User: How can a nanobody grip a largely helical surface where greasy methionine and leucine side chains lie among charged ones? The target is a ferredoxin from Sphingomonadaceae.

Target: MAAHRQCVETATYAIGQDRSAESAKRIAILLDCAELCQVTANSMLRKSSQHALLCEACARLCENCAEACLSKDSDAVMRNCATICRDCARACRDMASMRM

Starting nanobody: QVQLQESGGGLVQAGGSLRLSCTVSGRISSTAVMGWFRQAAGKGREFVAAMIWINGWTYHTDSVKGRFTISKDSAKNTMYLQMNSLKPEDTAVYYCAHLAEFDLMFGRGNYDNWGQGTQVTVSS

Folding the sequences together gives this model.
């Protein structure tokens, strides 16, 4: 499953669970991550000279997203999203080192 | 739906070379990724290398980087894996795989279609 889709689905799930200020901050990070994952993927399909920059930013945002998903009360849905985001961050770092 | 057929496996001495082929029947979309995976006896399937089909951009896992090269011949609808400096730990069944829609996690093994595999055995 694409990291973009996971972040969108998790944001939708979080909206339905908790409307606190902390949850709103988490949702915003999830949506930022979802957008950057898609932008980064599109950039690679174009063989963009800027792919390393986007991949590095995406890796960092995925790490922030994983951290935002985890709390002492996080449920299985949030923990799964954090796992996928960490895997995506590692993938992004690998792709940032790709050279043509 | 695409169908995949690997060929080119066999027995080779350590330090030797082999070239695997993956012939694709059907249309490969502009967003597709073609990948190589391998599975050693008693182990899970692991990612080896992949190519974004439209632009030829490639990625290799660290353990094969510099030794294996993925390439294609678009006219023949065929992907290749050139394996040089082979080691006994490269012994495995090698699979080609097709992912119709590129995503950043293409190395995680969730591909749409798989070949039947070809055995590569590297003797010491």
């Amino acid at each position: 499953m694409a990291a973009h889709r996971q972040c969108v689905e998790t944001a939708t799930y979080a909206i339905g669970q908790d409307r606190s200020a902390e949850s709103a901050k988490r949702i915003a990070i999830l949506l930022d991550c979802a957008e950057l994952c898609q932008v980064t993927a599109n950039s690679m399909l174009r063989k963009s000279s800027q792919h390393a920059l986007l991949c590095e930013a995406c890796a960092r945002l995925c790490e922030n997203c994983a951290e935002a998903c985890l709390s002492k009360d996080s449920d299985a849905v949030m923990r799964n999203c954090a796992t996928i985001c960490r895997d995506c961050a590692r993938a992004c770092r690998d792709m940032a080192s790709m050279r043509m | 739906q695409v169908q995949l057929q690997e060929s080119g496996g066999g027995l080779v001495q350590a330090g030797g070379s082999l070239r695997l082929s993956c012939t694709v029947s059907g249309r490969i979309s502009s967003t597709a990724v073609m990948g190589w995976f391998r599975q050693a006896a008693g182990k899970g399937r692991e990612f080896v290398a992949a190519m974004i089909w439209i632009n030829g951009w490639t990625y290799h896992t660290d353990s094969v980087k510099g030794r294996f090269t993925i390439s294609k011949d678009s006219a023949k609808n065929t992907m290749y894996l050139q394996m040089n400096s082979l080691k006994p730990e490269d012994t495995a069944v090698y699979y080609c795989a097709h992912l119709a829609e590129f995503d950043l996690m293409f190395g995680r093994g969730n591909y749409d279609n798989w070949g039947q595999g070809t055995q590569v055995t590297v003797s010491s």

Expert: It has to cover the nonpolar parts while accommodating the charges. The structures and effects discussed here are model predictions, plausible but untested. Numbering runs sequentially along each chain, without an antibody scheme. Substitutions are always in the nanobody, and each variant is compared with its parent, the best design so far.

User: The nanobody's W57, in CDR2, lies against the target's M44, K47, H51, M98 and M100. Does W57R reduce affinity?

Expert: Yes, predicted affinity decreases, and the model finds no reliable binding position. Arginine probably replaces the broad ring poorly and brings positive charge near the target's K47.

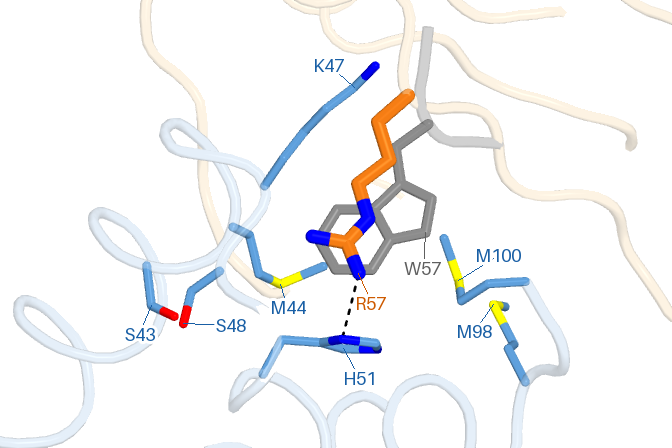
W57R beside target M44, K47 and H51, with the old side chain gray, the new one orange and target residues blue. Only one of the repeated predictions is pictured each time, with dashes for its possible hydrogen bonds; some don't hold up in repeat predictions, and the text doesn't count them.

User: T31 in CDR1 grazes L45; in CDR3, F102 touches A41, M44 and L45, and M105 touches D87 and C88. Would I regret ordering T31D, F102G and M105F together?

Expert: Probably; predicted binding gets far worse, with no dependable placement. Losing the ring at 102 may strip away nonpolar contact, though any of the three could be responsible.

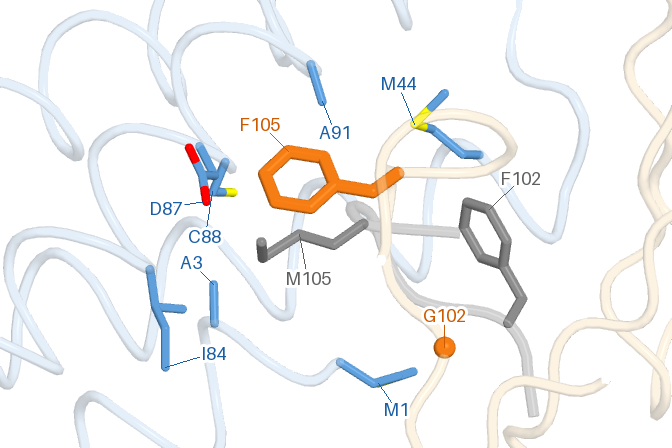
M105F and F102G with target M44, D87 and C88.

User: N55 hydrogen-bonds to the target backbone at M44, L45 and K47, W57 sits alongside, and D103 touches A2. Should I prioritize N55W, W57G and D103W?

Expert: No, predicted binding falls steeply, and the docking is uncertain. Removing both the asparagine amide and the ring at 57 plausibly undoes CDR2's grip.

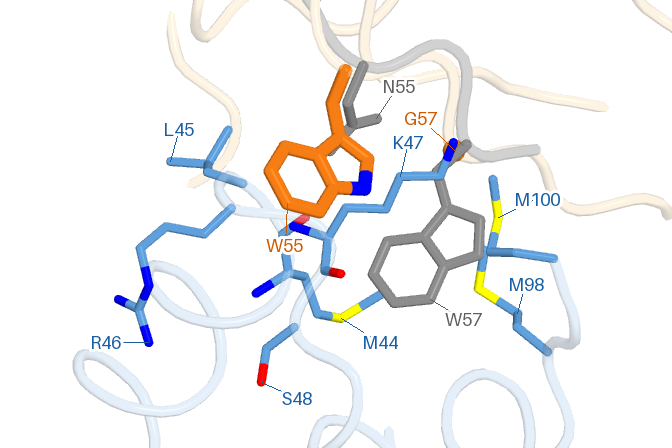
N55W and W57G, overlaid on the parent's pose, near target M44, L45 and K47.

User: I52 touches M44, L104 reaches C37, T40, A41, C88 and M95, and N110 has no steady contact. Good or bad for binding: I52V, L104Y and N110G?

Expert: Very bad, by prediction, and no convincing complex emerges. Tyrosine may be too large for the space between the target's helices, but its effect isn't isolated.

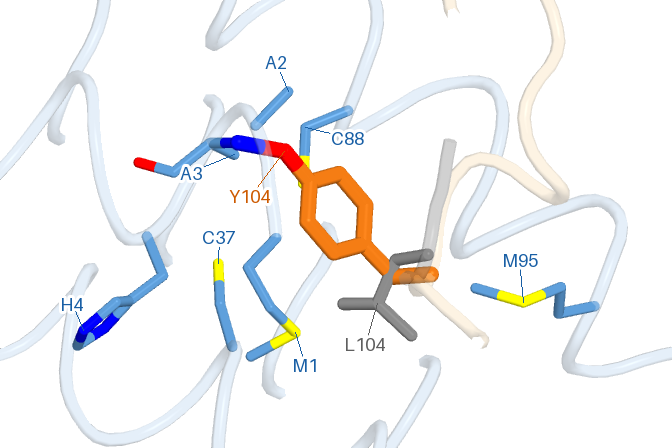
L104Y with target C37, C88 and M95.

User: T31 skims L45, Y59 meets D94 and M98, and F102 covers A41, M44 and L45. Do T31I, Y59F and F102I give a gain of affinity?

Expert: Yes, predicted affinity improves, making this the parent. Both isoleucines rest against L45, while F59 meets M44, M98 and M100. Shedding hydroxyls at 31 and 59 likely suits these greasy neighbors, though the substitutions share the credit.

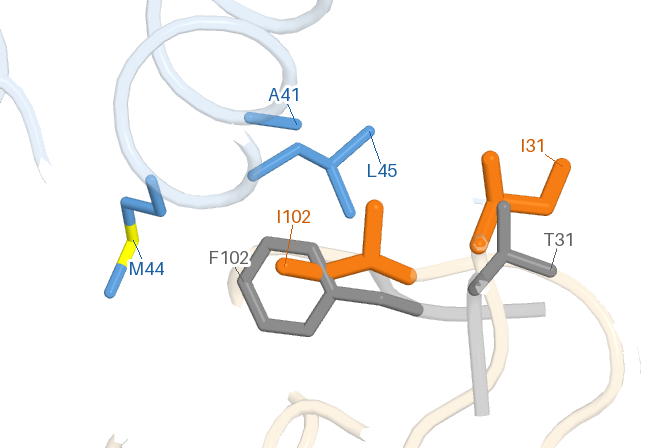
F102I and T31I with target A41, M44 and L45.

User: F59 now lies among those methionines, G107 has no stable contact, and R108 started near the target's like-charged R90. Do F59W, G107L and R108L reduce affinity?

Expert: No, affinity is predicted to increase, and all three carry forward. W59 contacts M44, M95, M98 and R99 and hydrogen-bonds to M95's backbone. L107 covers A91, D94, M95 and M98, and L108 meets D87 and A91. The nanobody's T58 also gains backbone hydrogen bonds with R99 and M100. Broader burial and relief of charge repulsion probably contribute.

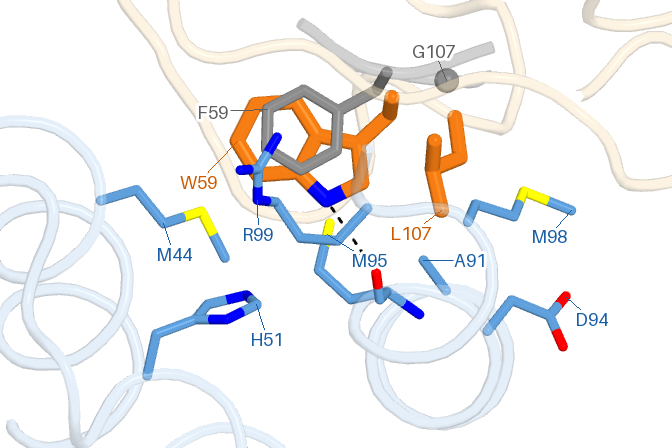
F59W and G107L with target M44, A91, M95 and M98.

User: In this parent, L104 contacts C37, T40, A41, M44, C88 and C92. Is L104T something I'd regret ordering?

Expert: No, it improves predicted binding and joins the parent. T104 keeps C37, T40 and C92, while the nanobody's M105 gains A3 and its F106 gains M44. A smaller residue may let the loop settle, although the contacts alone don't explain the improvement.

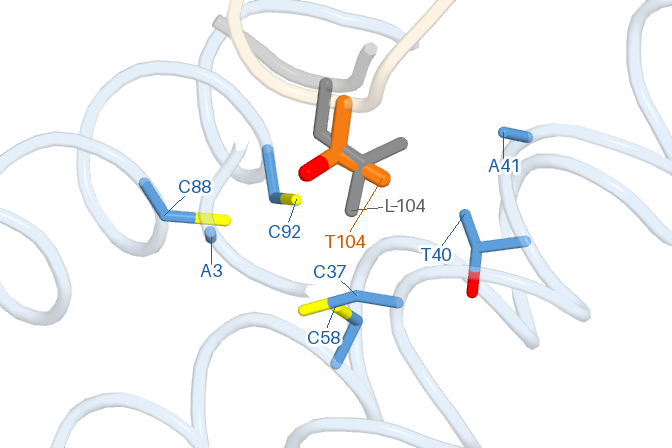
L104T with target C37, T40 and C92.

User: W57 now touches M44, K47, H51 and R99, W59 bonds to M95, and I102 meets M44 and L45. Should I prioritize W57M, W59Y and I102F?

Expert: No, predicted binding drops sharply, with no trustworthy arrangement. Giving up both tryptophans probably sacrifices much of the methionine coverage.

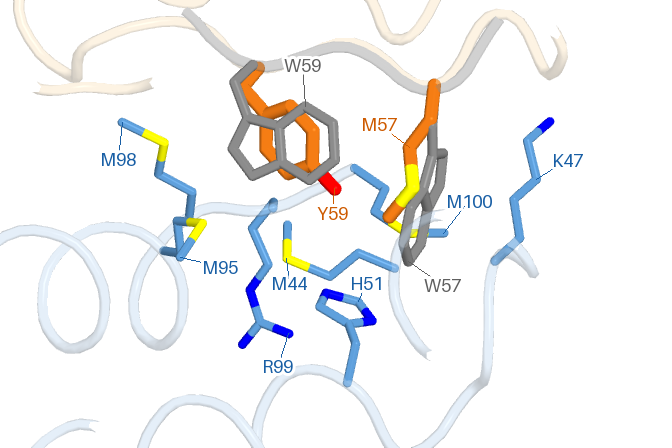
W59Y and W57M with target M44, K47 and M98.

User: I102 covers M44 and L45, T104 sits by C37, T40 and C92, and L107 touches D94, M95 and M98. Good or bad: I102A, T104D and L107Y?

Expert: Very bad in the prediction, which yields no settled pose. Burying aspartate beside cysteines could be costly, as could shortening 102.

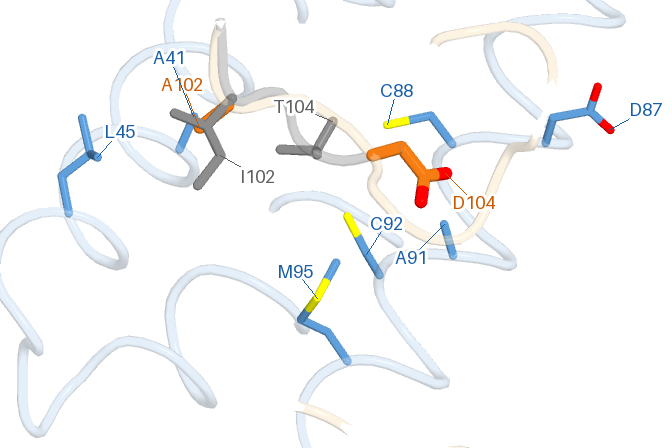
T104D and I102A, overlaid on the parent's pose, near target L45, C88 and C92.

User: W59 and L107 both touch M95 and M98, and L108 meets D87 and A91. Are W59Y, L107P and L108R a gain-of-affinity combination?

Expert: No, they greatly reduce predicted affinity. Y59 keeps only M98, P107 just brushes M95, and R108 hardly reaches D94. The hydrogen bonds from position 59 to M95 and from T58 to R99 disappear. Thinner coverage of this helix is the likely cause.

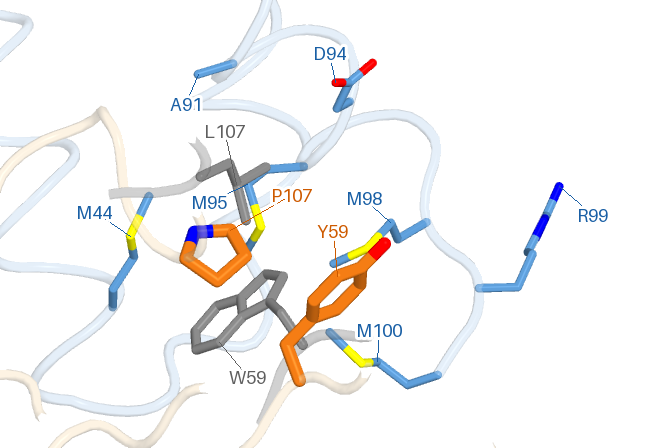
W59Y and L107P with target D94, M95 and M98.

User: N55 bonds to the backbone at M44, L45 and K47. Does N55L alone reduce affinity?

Expert: Yes, predicted affinity decreases greatly, and the nanobody can't be placed reliably. Leucine is similar in size but lacks the amide, suggesting that those side-chain hydrogen bonds matter.

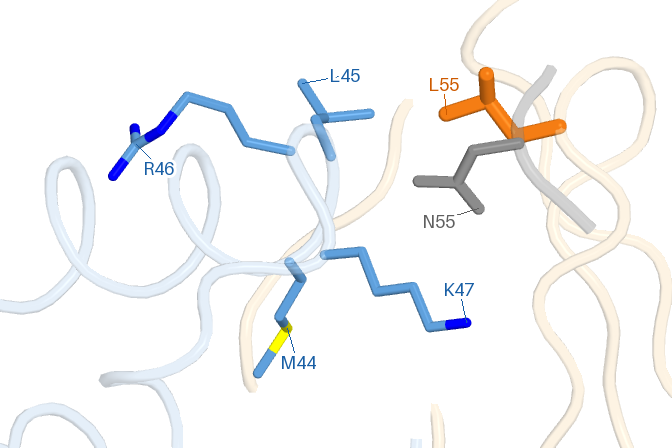
N55L with target M44, L45, R46 and K47.

User: S30 grazes L45, W57 spans M44, K47, H51 and R99, and L108 meets D87 and A91. Would I regret S30L, W57N and L108D?

Expert: Probably; modelled binding is far worse and the pose uncertain. The ring at 57 goes, and aspartate at 108 could repel the target's D87.

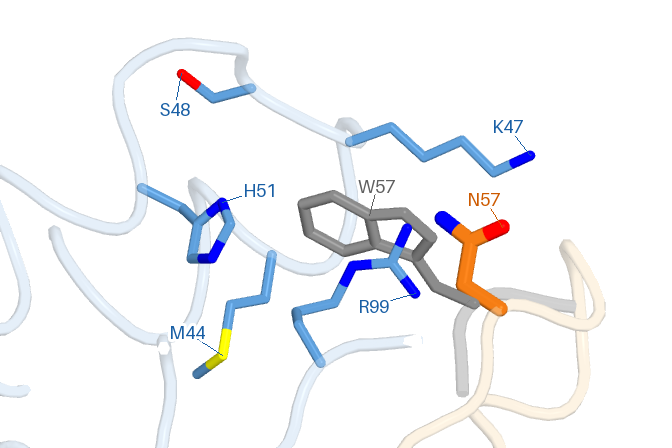
W57N, overlaid on the parent's pose, near target M44, K47 and H51.

User: E101 brushes R5, W57 lies against M44 and K47, and L107 covers M95 and M98. Should I prioritize W57T, E101S and L107K?

Expert: No, expected binding falls a long way, with no clear docking position. Threonine covers little, and lysine brings charge to a methionine patch; either might contribute.

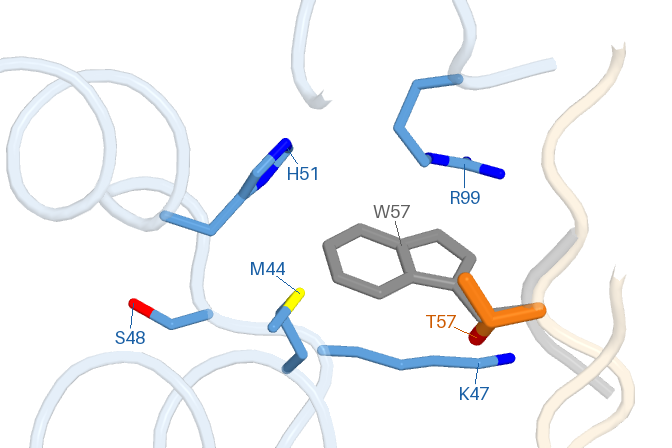
W57T, overlaid on the parent's pose, near target M44, K47 and R99.

User: W57's neighbors include the positive K47 and R99 as well as M44 and H51. Good or bad: W57E?

Expert: Bad, as predicted. E57 touches K47 and forms a salt bridge with R99, but loses M44 and H51. The nanobody's T58 and K65 also lose hydrogen bonds to R99. Since arginine fared worse here too, the ring's breadth seems more valuable than either charge.

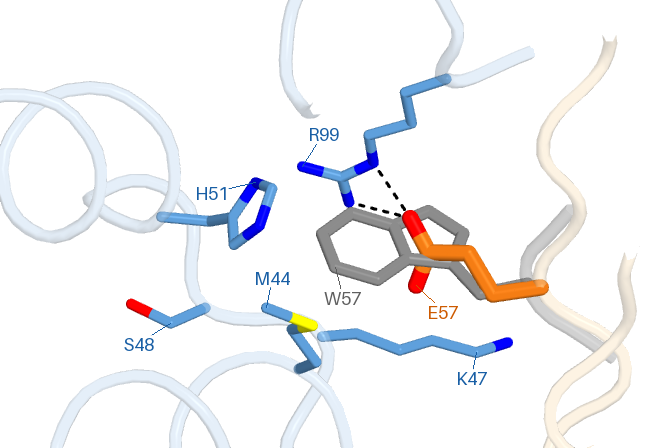
W57E with target M44, K47, H51 and R99.

User: W59 spans M44, M95, M98 and R99, I102 meets M44 and L45, and T104 touches C37, T40 and C92. Do W59L, I102V and T104V gain affinity?

Expert: No, computed affinity is much lower. Both valines keep their predecessors' contacts, and V104 adds A41. L59, however, only skims M95, and T58 loses its bonds to R99 and M100. That points to position 59, without isolating it.

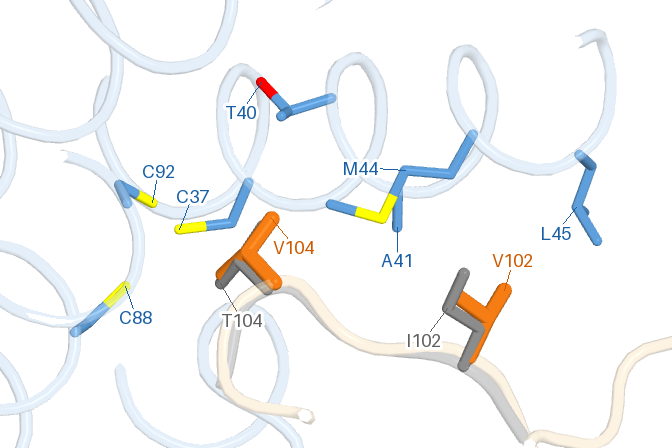
T104V and I102V with target C37, T40, M44 and L45.

User: W59 bonds to M95, T104 sits by C37 and C92, and M105 touches A2, A3, I84, D87 and C88. Do W59Y, T104I and M105F reduce affinity?

Expert: Yes, predicted affinity decreases steeply, leaving no credible pose. Tyrosine lacks the indole NH, and extra bulk at 104 and 105 may crowd CDR3.

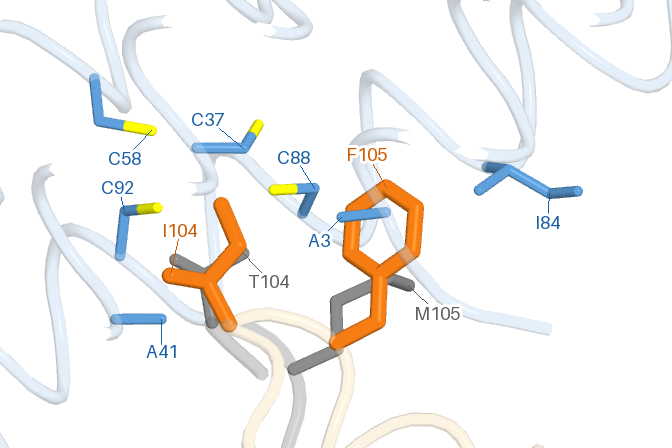
T104I and M105F with target C37, I84, C88 and C92.

User: W59 and I102 both touch M44, while M105 reaches I84, D87 and C88. Would I regret W59I, I102F and M105G?

Expert: Probably; predicted binding is far worse, and the placement is unresolved. Shrinking both 59 and 105 likely uncovers nonpolar surface at separate parts of the site.

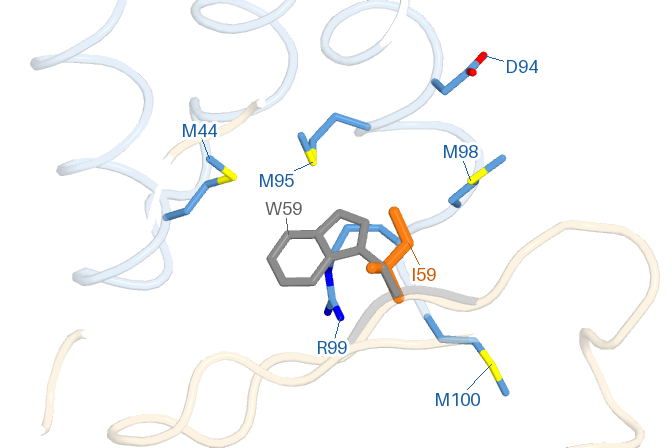
W59I, overlaid on the parent's pose, near target M44, M95 and M98.

User: Which design comes out best?

Expert: The one carrying T31I, Y59W, F102I, L104T, G107L and R108L. Its predicted binding is far better than the start's, with a confidently modelled interface.

Final nanobody: QVQLQESGGGLVQAGGSLRLSCTVSGRISSIAVMGWFRQAAGKGREFVAAMIWINGWTWHTDSVKGRFTISKDSAKNTMYLQMNSLKPEDTAVYYCAHLAEIDTMFLLGNYDNWGQGTQVTVSS

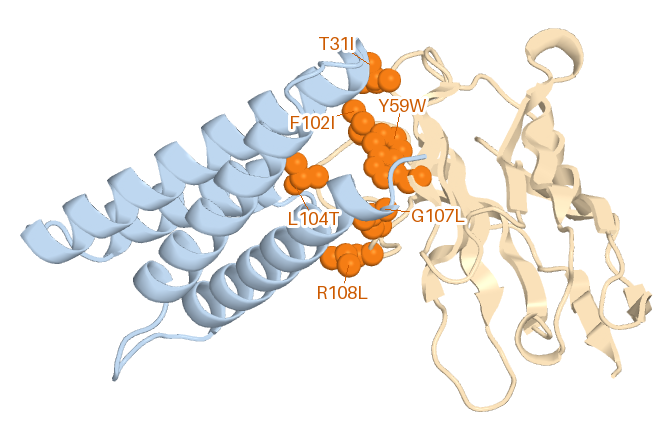
The whole final complex, with the target pale blue, the nanobody pale orange and side chains that differ from the start as orange spheres.

User: What does this target want from a binder?

Expert: The predictions favor broad nonpolar coverage of the target's M44, L45, M95 and M98, secured by hydrogen bonds to its backbone. Single substitutions give the clearest support to asparagine at nanobody position 55, tryptophan at 57, and threonine over leucine at 104, beside the target's cysteines.

Grouped substitutions also favor tryptophan at 59, isoleucines at 31 and 102 against L45, and leucines at 107 and 108 along the helix bearing A91. Flexible methionine at 105 appears worth keeping. The predictions argue against removing the amide at 55 or trading the ring at 57 for a charge and, less directly, against shrinking 59, crowding 104 or putting charges at 107 and 108.